# Minibinder design against a Bacillota arginine repressor

The target was an arginine repressor from Bacillota, possibly represented by a single domain.

Target sequence: MKKYTRQRLILDIIQNNDVKTQSQLSEMLKDHGVDATQATISRDIKELRISKVQTDDYEYKYTVVDTVYDTLTERMEKIFKESVLSIEKTSGLIVIKTISYCATVCGAYITNEKLENVGGIVTGIDTIFITPTSEEKIELLIEDLRSLIK

Starting binder: SEERRRDEEPEGGESRERQERVIKDLISFIKDYGEYRARRADSEEEAERILEEADQAIEALERLLAALQ

Here is the predicted structure of the unmutated complex.
Amino acid sequence: MKKYTRQRLILDIIQNNDVKTQSQLSEMLKDHGVDATQATISRDIKELRISKVQTDDYEYKYTVVDTVYDTLTERMEKIFKESVLSIEKTSGLIVIKTISYCATVCGAYITNEKLENVGGIVTGIDTIFITPTSEEKIELLIEDLRSLIK
Amino acid sequence: SEERRRDEEPEGGESRERQERVIKDLISFIKDYGEYRARRADSEEEAERILEEADQAIEALERLLAALQ
Repeated sequence: MKKYTRQRLILDIIQNNDVKTQSQLSEMLKDHGVDATQATISRDIKELRISKVQTDDYEYKYTVVDTVYDTLTERMEKIFKESVLSIEKTSGLIVIKTISYCATVCGAYITNEKLENVGGIVTGIDTIFITPTSEEKIELLIEDLRSLIK
Repeated sequence: SEERRRDEEPEGGESRERQERVIKDLISFIKDYGEYRARRADSEEEAERILEEADQAIEALERLLAALQ
């Protein structure tokens, strides 16, 4: 059984059931054909950021603390701010230069921000081309893009 | 209002050192983001594809990092 397959099953079990103990989780894993040691399950719980959270009945159950997406977004933002070298308007396009191999993650970050007036984004190895939705919006868009570096 | 001073960082040792830090951060990010996506994939086959793509990107970046050092 591959680690990620087991971990996906753990997430599914916890999200769809009230799992209060590691023994319960182990039994439910066995019901799905996965026989993992308690040490393995404990490591998975830590890696998946699963915590015991108090219920309304003063009992505890395993719950996914979904801070992972926020942490990933913060790391993407840090990479964007550190890797952008310039943002320029050139012939109706916005051209962003980055540290080599960083353009893709920078483009992903920009897409994630859901800025207004973005027509399209194309990334290379160190260059991003962005089109505005219309010509009169390009100055608003470049201002928004520059604000992301601050 | 001229907020483009980041591209005026010193060239040479400081610029290369920053590039190395950013590449290391990117490698770590790609690994963790790949794992995040794989755990949420619709199938084991899709999870394997996601992880393989991440591994290939990391290998390319590790070669770039080695060339900088």

All structures and binding outcomes described here came from prediction, and none was measured.

## Helix 1 and the binder's C-terminal end

Round 1, V22→L/L64→A, was predicted to be neutral, so the starting design remained the incumbent. In binder helix 1, V22 had rested against the target's E82 and I99; the longer leucine kept E82 but exchanged I99 for I79. In helix 2, alanine at position 64 still reached the target's Y101, as leucine had. Both sites seemed to tolerate a different size of nonpolar side chain.

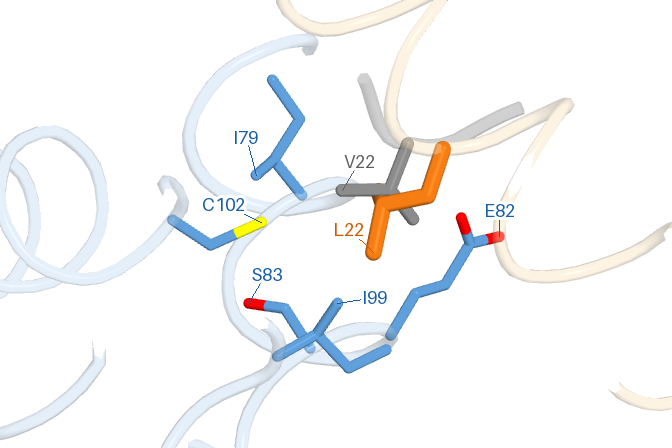
V22→L near target I79, E82 and I99, with the old side chain in gray, the new one in orange and target residues in blue. These views use one predicted model apiece and draw its polar contacts as dashes; the text follows the consensus of the predictions, so the two can differ.

In round 2, D32→I/L61→N ranked lower than the incumbent. D32, in helix 1, had lain against the target's R75 and formed a salt bridge with it, while L61, in helix 2, had contacted target Y101. The variant could not be placed reliably on the target, leaving its contacts unknown. Isoleucine cannot pair with a charge, and asparagine offers an aromatic ring less nonpolar surface, so either substitution could have been responsible.

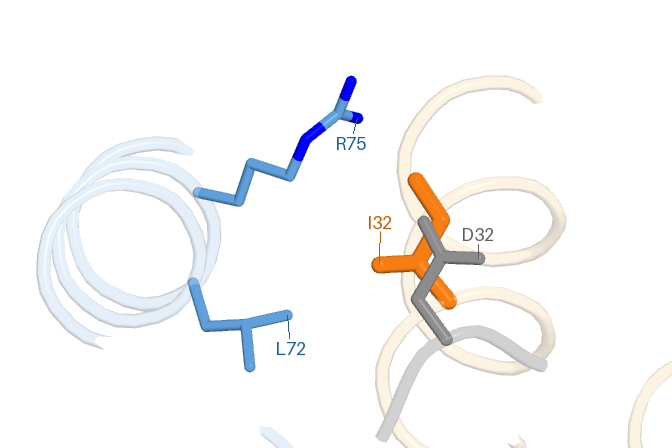
D32→I beside target L72 and R75.

V22→A/S28→V, in round 3, was predicted to be deleterious and gave no trustworthy binding arrangement. Alanine may have been too short to cover the target's E82 and I99, a site that had accommodated both valine and leucine. Further along helix 1, S28 had hydrogen-bonded to target R75, including through a backbone contact. Valine has no hydroxyl and is less favorable in helices. The two effects could not be separated.

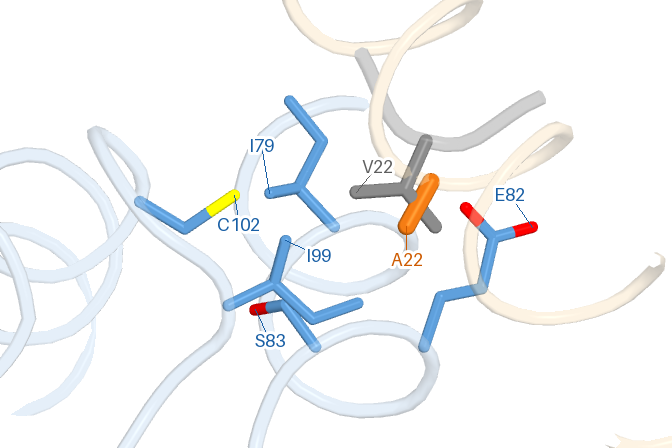
V22→A among target I79, E82, I99 and C102.

Round 4 combined I23→V/L64→A and ranked level with the incumbent. I23, in helix 1, had only grazed the target's I99, S100 and C102, and valine kept a faint contact with S100. A64 again reached target Y101. Two neutral results with this alanine suggested that the bulk of L64 was contributing little.

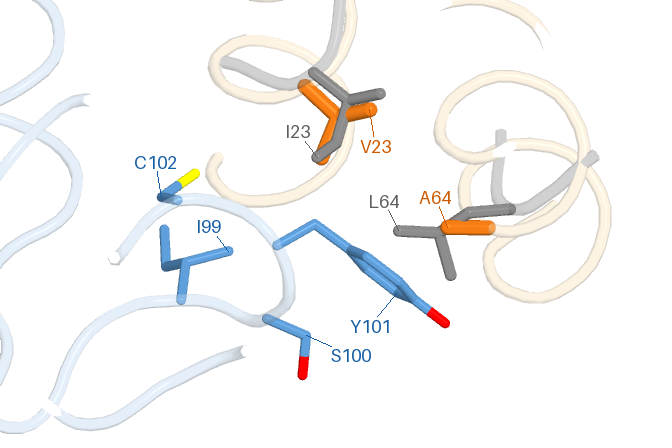
I23→V and L64→A around target I99, S100, Y101 and C102.

S28→D was predicted to be neutral in round 5. Aspartate retained the backbone hydrogen bond with target R75, but serine's other bond to that residue disappeared. A negative charge beside an arginine might seem attractive, yet no salt bridge formed, perhaps because binder D32 already supplied one. The serine hydroxyl appeared dispensable, at least with another polar group in its place.

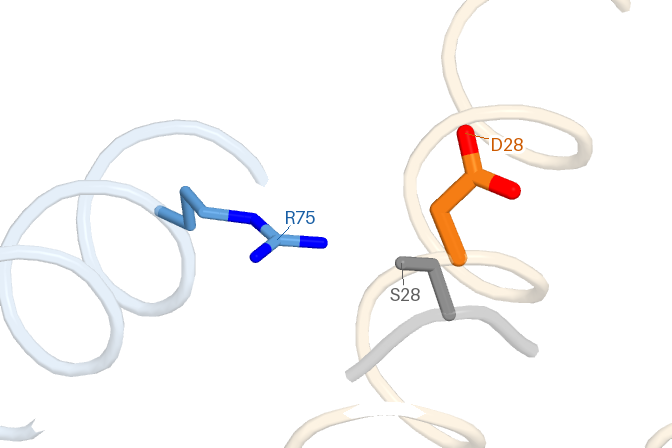
S28→D next to target R75.

## The binder's N-terminal loop

Round 6, R4→K, left the ranking essentially unchanged. Binder R4 had sat close to the target's R146, placing positive charges together, whereas lysine made no persistent target contact. Elsewhere, binder R18 gained a hydrogen bond to the backbone of target E82, and binder R39 approached the similarly charged target K3. These changes may have offset one another, or the loop may simply have mattered little.

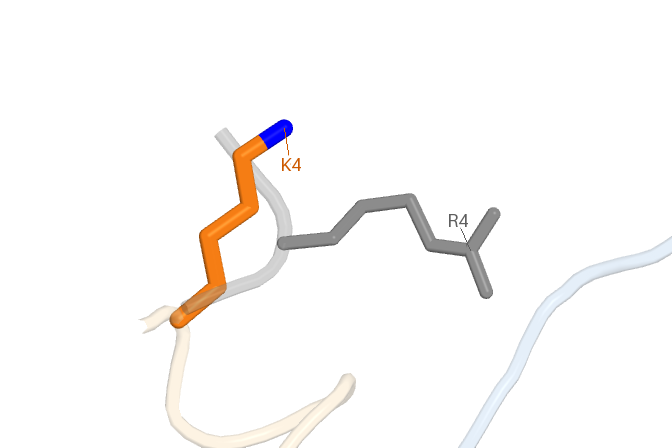
R4→K with the old binder superimposed on the new pose and no target residue near enough to show.

For R6→I, in round 7, the prediction was neutral. Neither side chain engaged the target consistently, so the added nonpolar surface had no partner. Contacts did vary at a distance: binder D42 gained a salt bridge with target R8, while binder E48 lost its bridge with target K2. The steady ranking suggested that contacts with the target's N-terminal region could change at little cost.

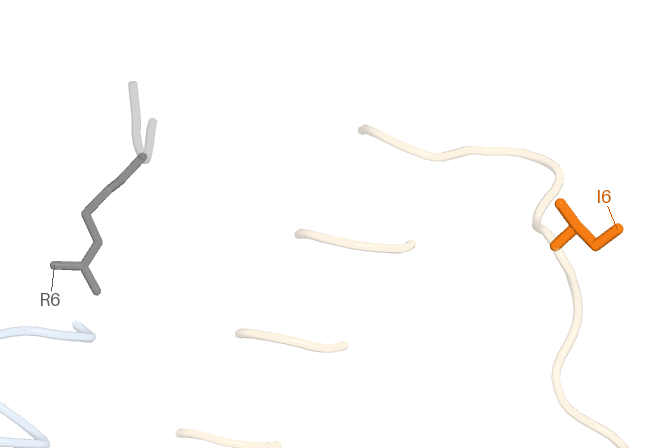
R6→I with the old binder overlaid on the new pose and no target residue within drawing range.

## The target's N-terminal region and the aromatic center

Round 8 introduced R39→L/L51→M, which ranked alongside the incumbent. R39, in binder helix 1, had hydrogen-bonded to target Q7 and leaned against target L48. Leucine gave up the hydrogen bond and lay against the target's Y4, Q7 and L48. In helix 2, methionine preserved L51's contact with target Y4. Trading a polar interaction for nonpolar contact brought no evident net gain.

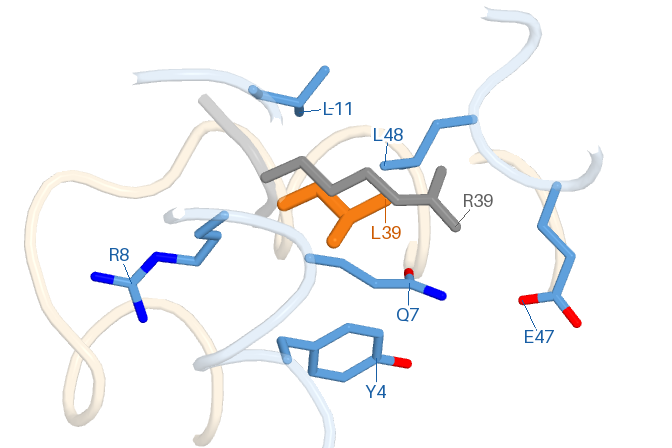
R39→L facing target Y4, Q7 and L48.

F29→Q/Y33→Q ranked worse in round 9. F29, in the middle of helix 1, had nestled among the target's L72, M76, I79 and V105, with binder Y33 also covering L72 from the next helical turn. No dependable complex was obtained for the variant. Flexible, polar glutamines were probably a poor match for this hydrophobic patch, although the result did not reveal which ring mattered more.

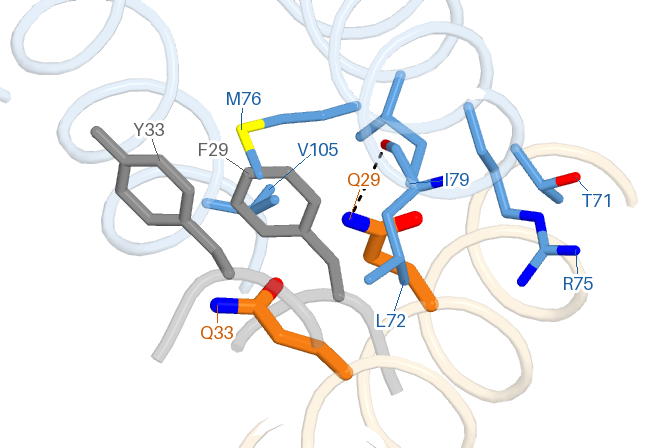
F29→Q and Y33→Q opposite target L72, M76, I79 and V105.

## Helix 1 near target I99 and K78

Round 10, Q19→H, was predicted to be neither beneficial nor deleterious. Histidine lay against target I99 just as glutamine had. Either side chain could apparently cover some of the isoleucine while presenting polar atoms to water, and the ring offered no detectable advantage.

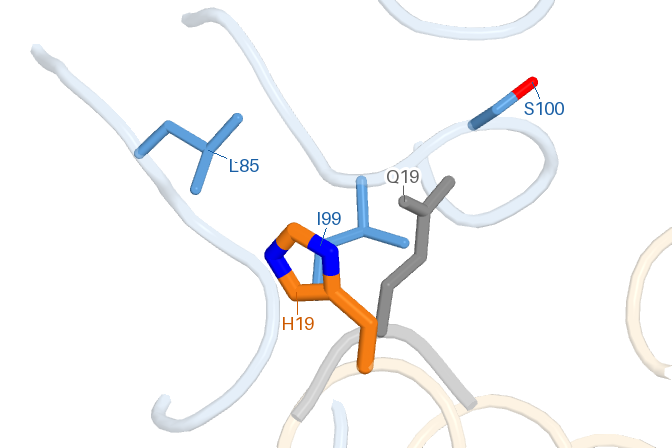
Q19→H near target L85, I99 and S100.

In round 11, D25→S ranked about the same as the incumbent. D25 had formed a salt bridge with target K78 and contacted target I79. Serine lost the bridge and only brushed I79, while binder R18 picked up a hydrogen bond to the backbone of target E82. The bridge may have been worth little, as is common where water competes for the charges, or the new bond may have compensated.

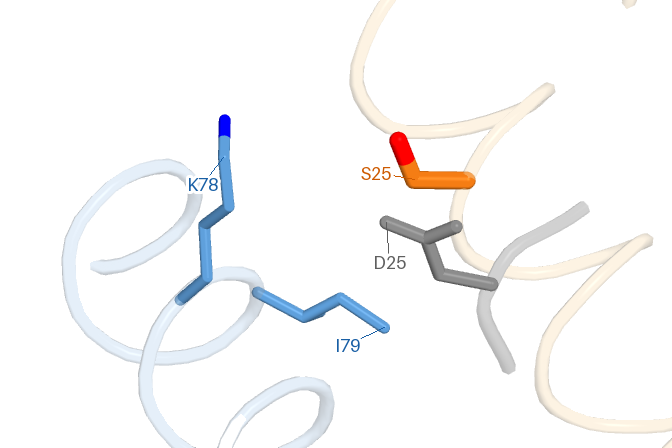
D25→S beside target K78 and I79.

D25→E, in round 12, was predicted to be neutral. Glutamate kept the salt bridge and lay along target K78, but gave up I79 and brought its charge near the negative target E82. With aspartate, serine and glutamate all ranking similarly, position 25 seemed permissive. The starting design was still the incumbent.

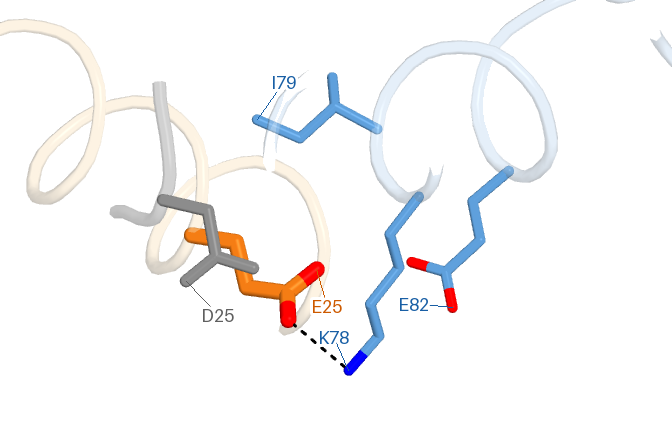
D25→E among target K78, I79 and E82.

## Helix 2 and the target's Y101 loop

Round 13, E48→R/L64→Y, ranked far higher and became the incumbent. Both substitutions lay in helix 2. Binder E48 had formed a salt bridge with target K2, whereas arginine found no lasting partner. Y64 contacted both S100 and Y101 of the target, where leucine had reached only Y101.

The binder also shifted on the target. Its Y36 gained contact with target D66, while its E35, R39 and E44 lost their respective contacts with target Y4, L48 and T5. The broad tyrosine ring may have covered the loop in a way that neither leucine nor alanine could. Reversing the charge at position 48 may also have encouraged the new placement. Neither substitution was tested alone, so the gain belonged to the pair.

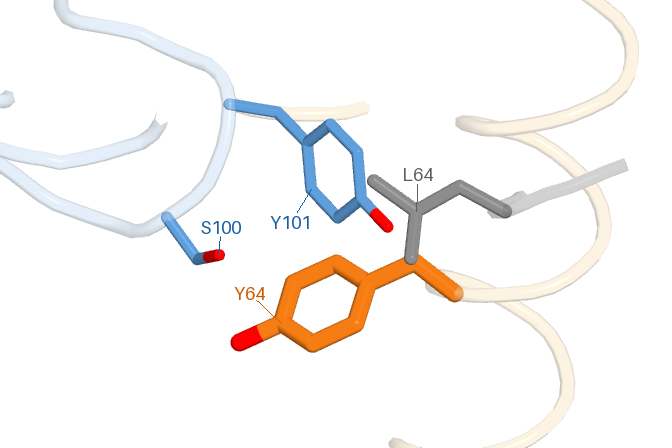
L64→Y against target S100 and Y101.

F29→M/A60→L ranked far lower than the new incumbent in round 14, and its position on the target was uncertain. Methionine kept position 29 hydrophobic but removed the ring that had fitted among target L72, M76, I79 and V105. A60, in helix 2, had no regular target contact, though a leucine there could have crowded its neighbors. Both variants lacking F29 had now fared worse, which suggested a need for the ring, but each carried a second substitution.

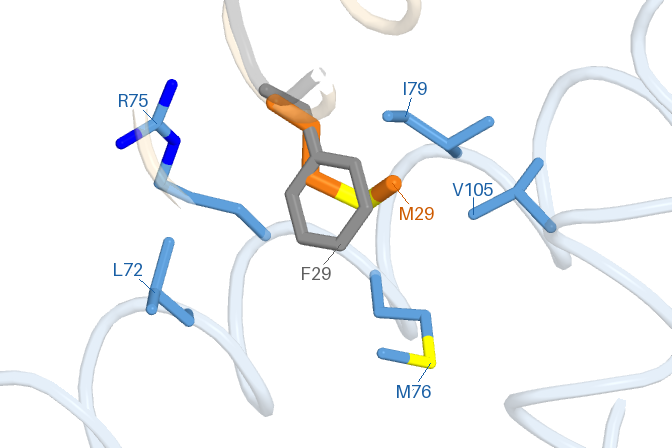
F29→M with the variant superimposed on the earlier design's pose, near target L72, M76, I79 and V105.

In round 15, L61→V was predicted to be beneficial, and it joined E48→R/L64→Y in the incumbent. Valine maintained leucine's contact with target Y101, and binder L26, in helix 1, now reached that ring too. The shorter side chain may have let Y101 settle more closely between the binder's helices. A preference for a compact nonpolar residue would also fit the poor result with asparagine, although that came from a double substitution in the starting design.

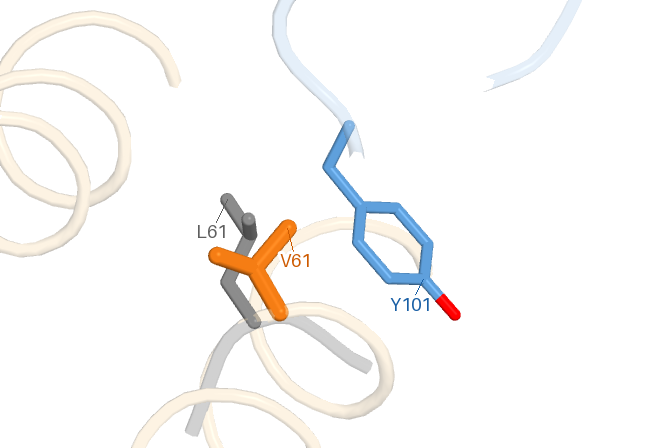
L61→V beside target Y101, with the old binder superimposed on the new pose.

## The binder's loops

R5→E/A41→S, in round 16, was predicted to be neutral and was not carried forward. Position 5, in the N-terminal loop, had no stable target contact with either charge. A41, in the loop between the helices, had made a backbone hydrogen bond with target R8, while serine only skimmed that residue. Losing this bond carried no clear penalty.

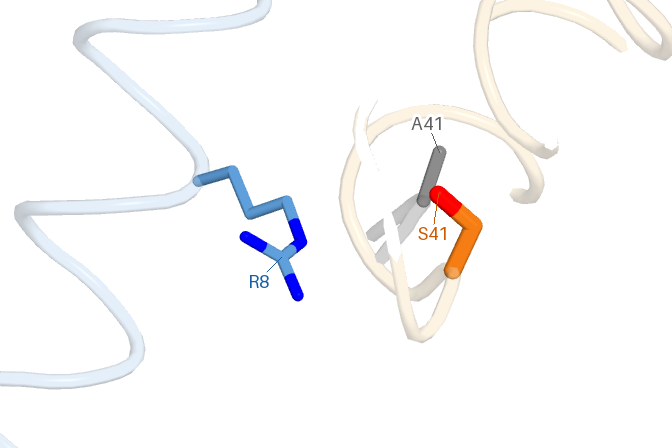
A41→S near target R8.

## The resulting interface

The best design carried E48→R/L61→V/L64→Y. It ranked far better than the start, and its interface was predicted with confidence.

Final binder: SEERRRDEEPEGGESRERQERVIKDLISFIKDYGEYRARRADSEEEARRILEEADQAIEAVERYLAALQ

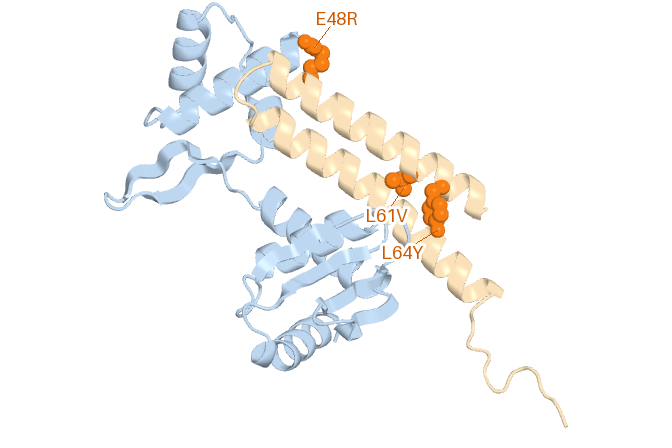
The whole final complex, with the target in pale blue, the binder in pale orange and side chains that differ from the start as orange spheres.

The predictions favored a hydrophobic center on helix 1. Binder F29 sat among target L72, M76, I79 and V105, flanked by binder L26 against target Y101, C102 and V105, and binder Y33 against target L72. Binder Y36 extended this surface over target V68, Y69 and L72 and hydrogen-bonded to target D66, which also formed a salt bridge with binder R40. L26, Y36 and R40 were never varied, so only their modelled contacts supported them.

On helix 2, the predictions favored a small nonpolar residue at position 61 against target Y101, the only gain traced to a single substitution. They also favored tyrosine at 64, covering target S100 and Y101, in combination with arginine at 48. On helix 1, they supported keeping valine or leucine at 22, a small polar residue at 28, and aspartate at 32 facing target R75.

The changes to avoid, each inferred from a paired substitution, were removing the rings at binder positions 29 and 33, losing the acid at 32, shrinking 22 to alanine, placing valine at 28, enlarging 60 and making 61 polar. The substitutions tried at binder positions 4, 5, 6, 19, 23, 25, 39, 41 and 51 made little predicted difference.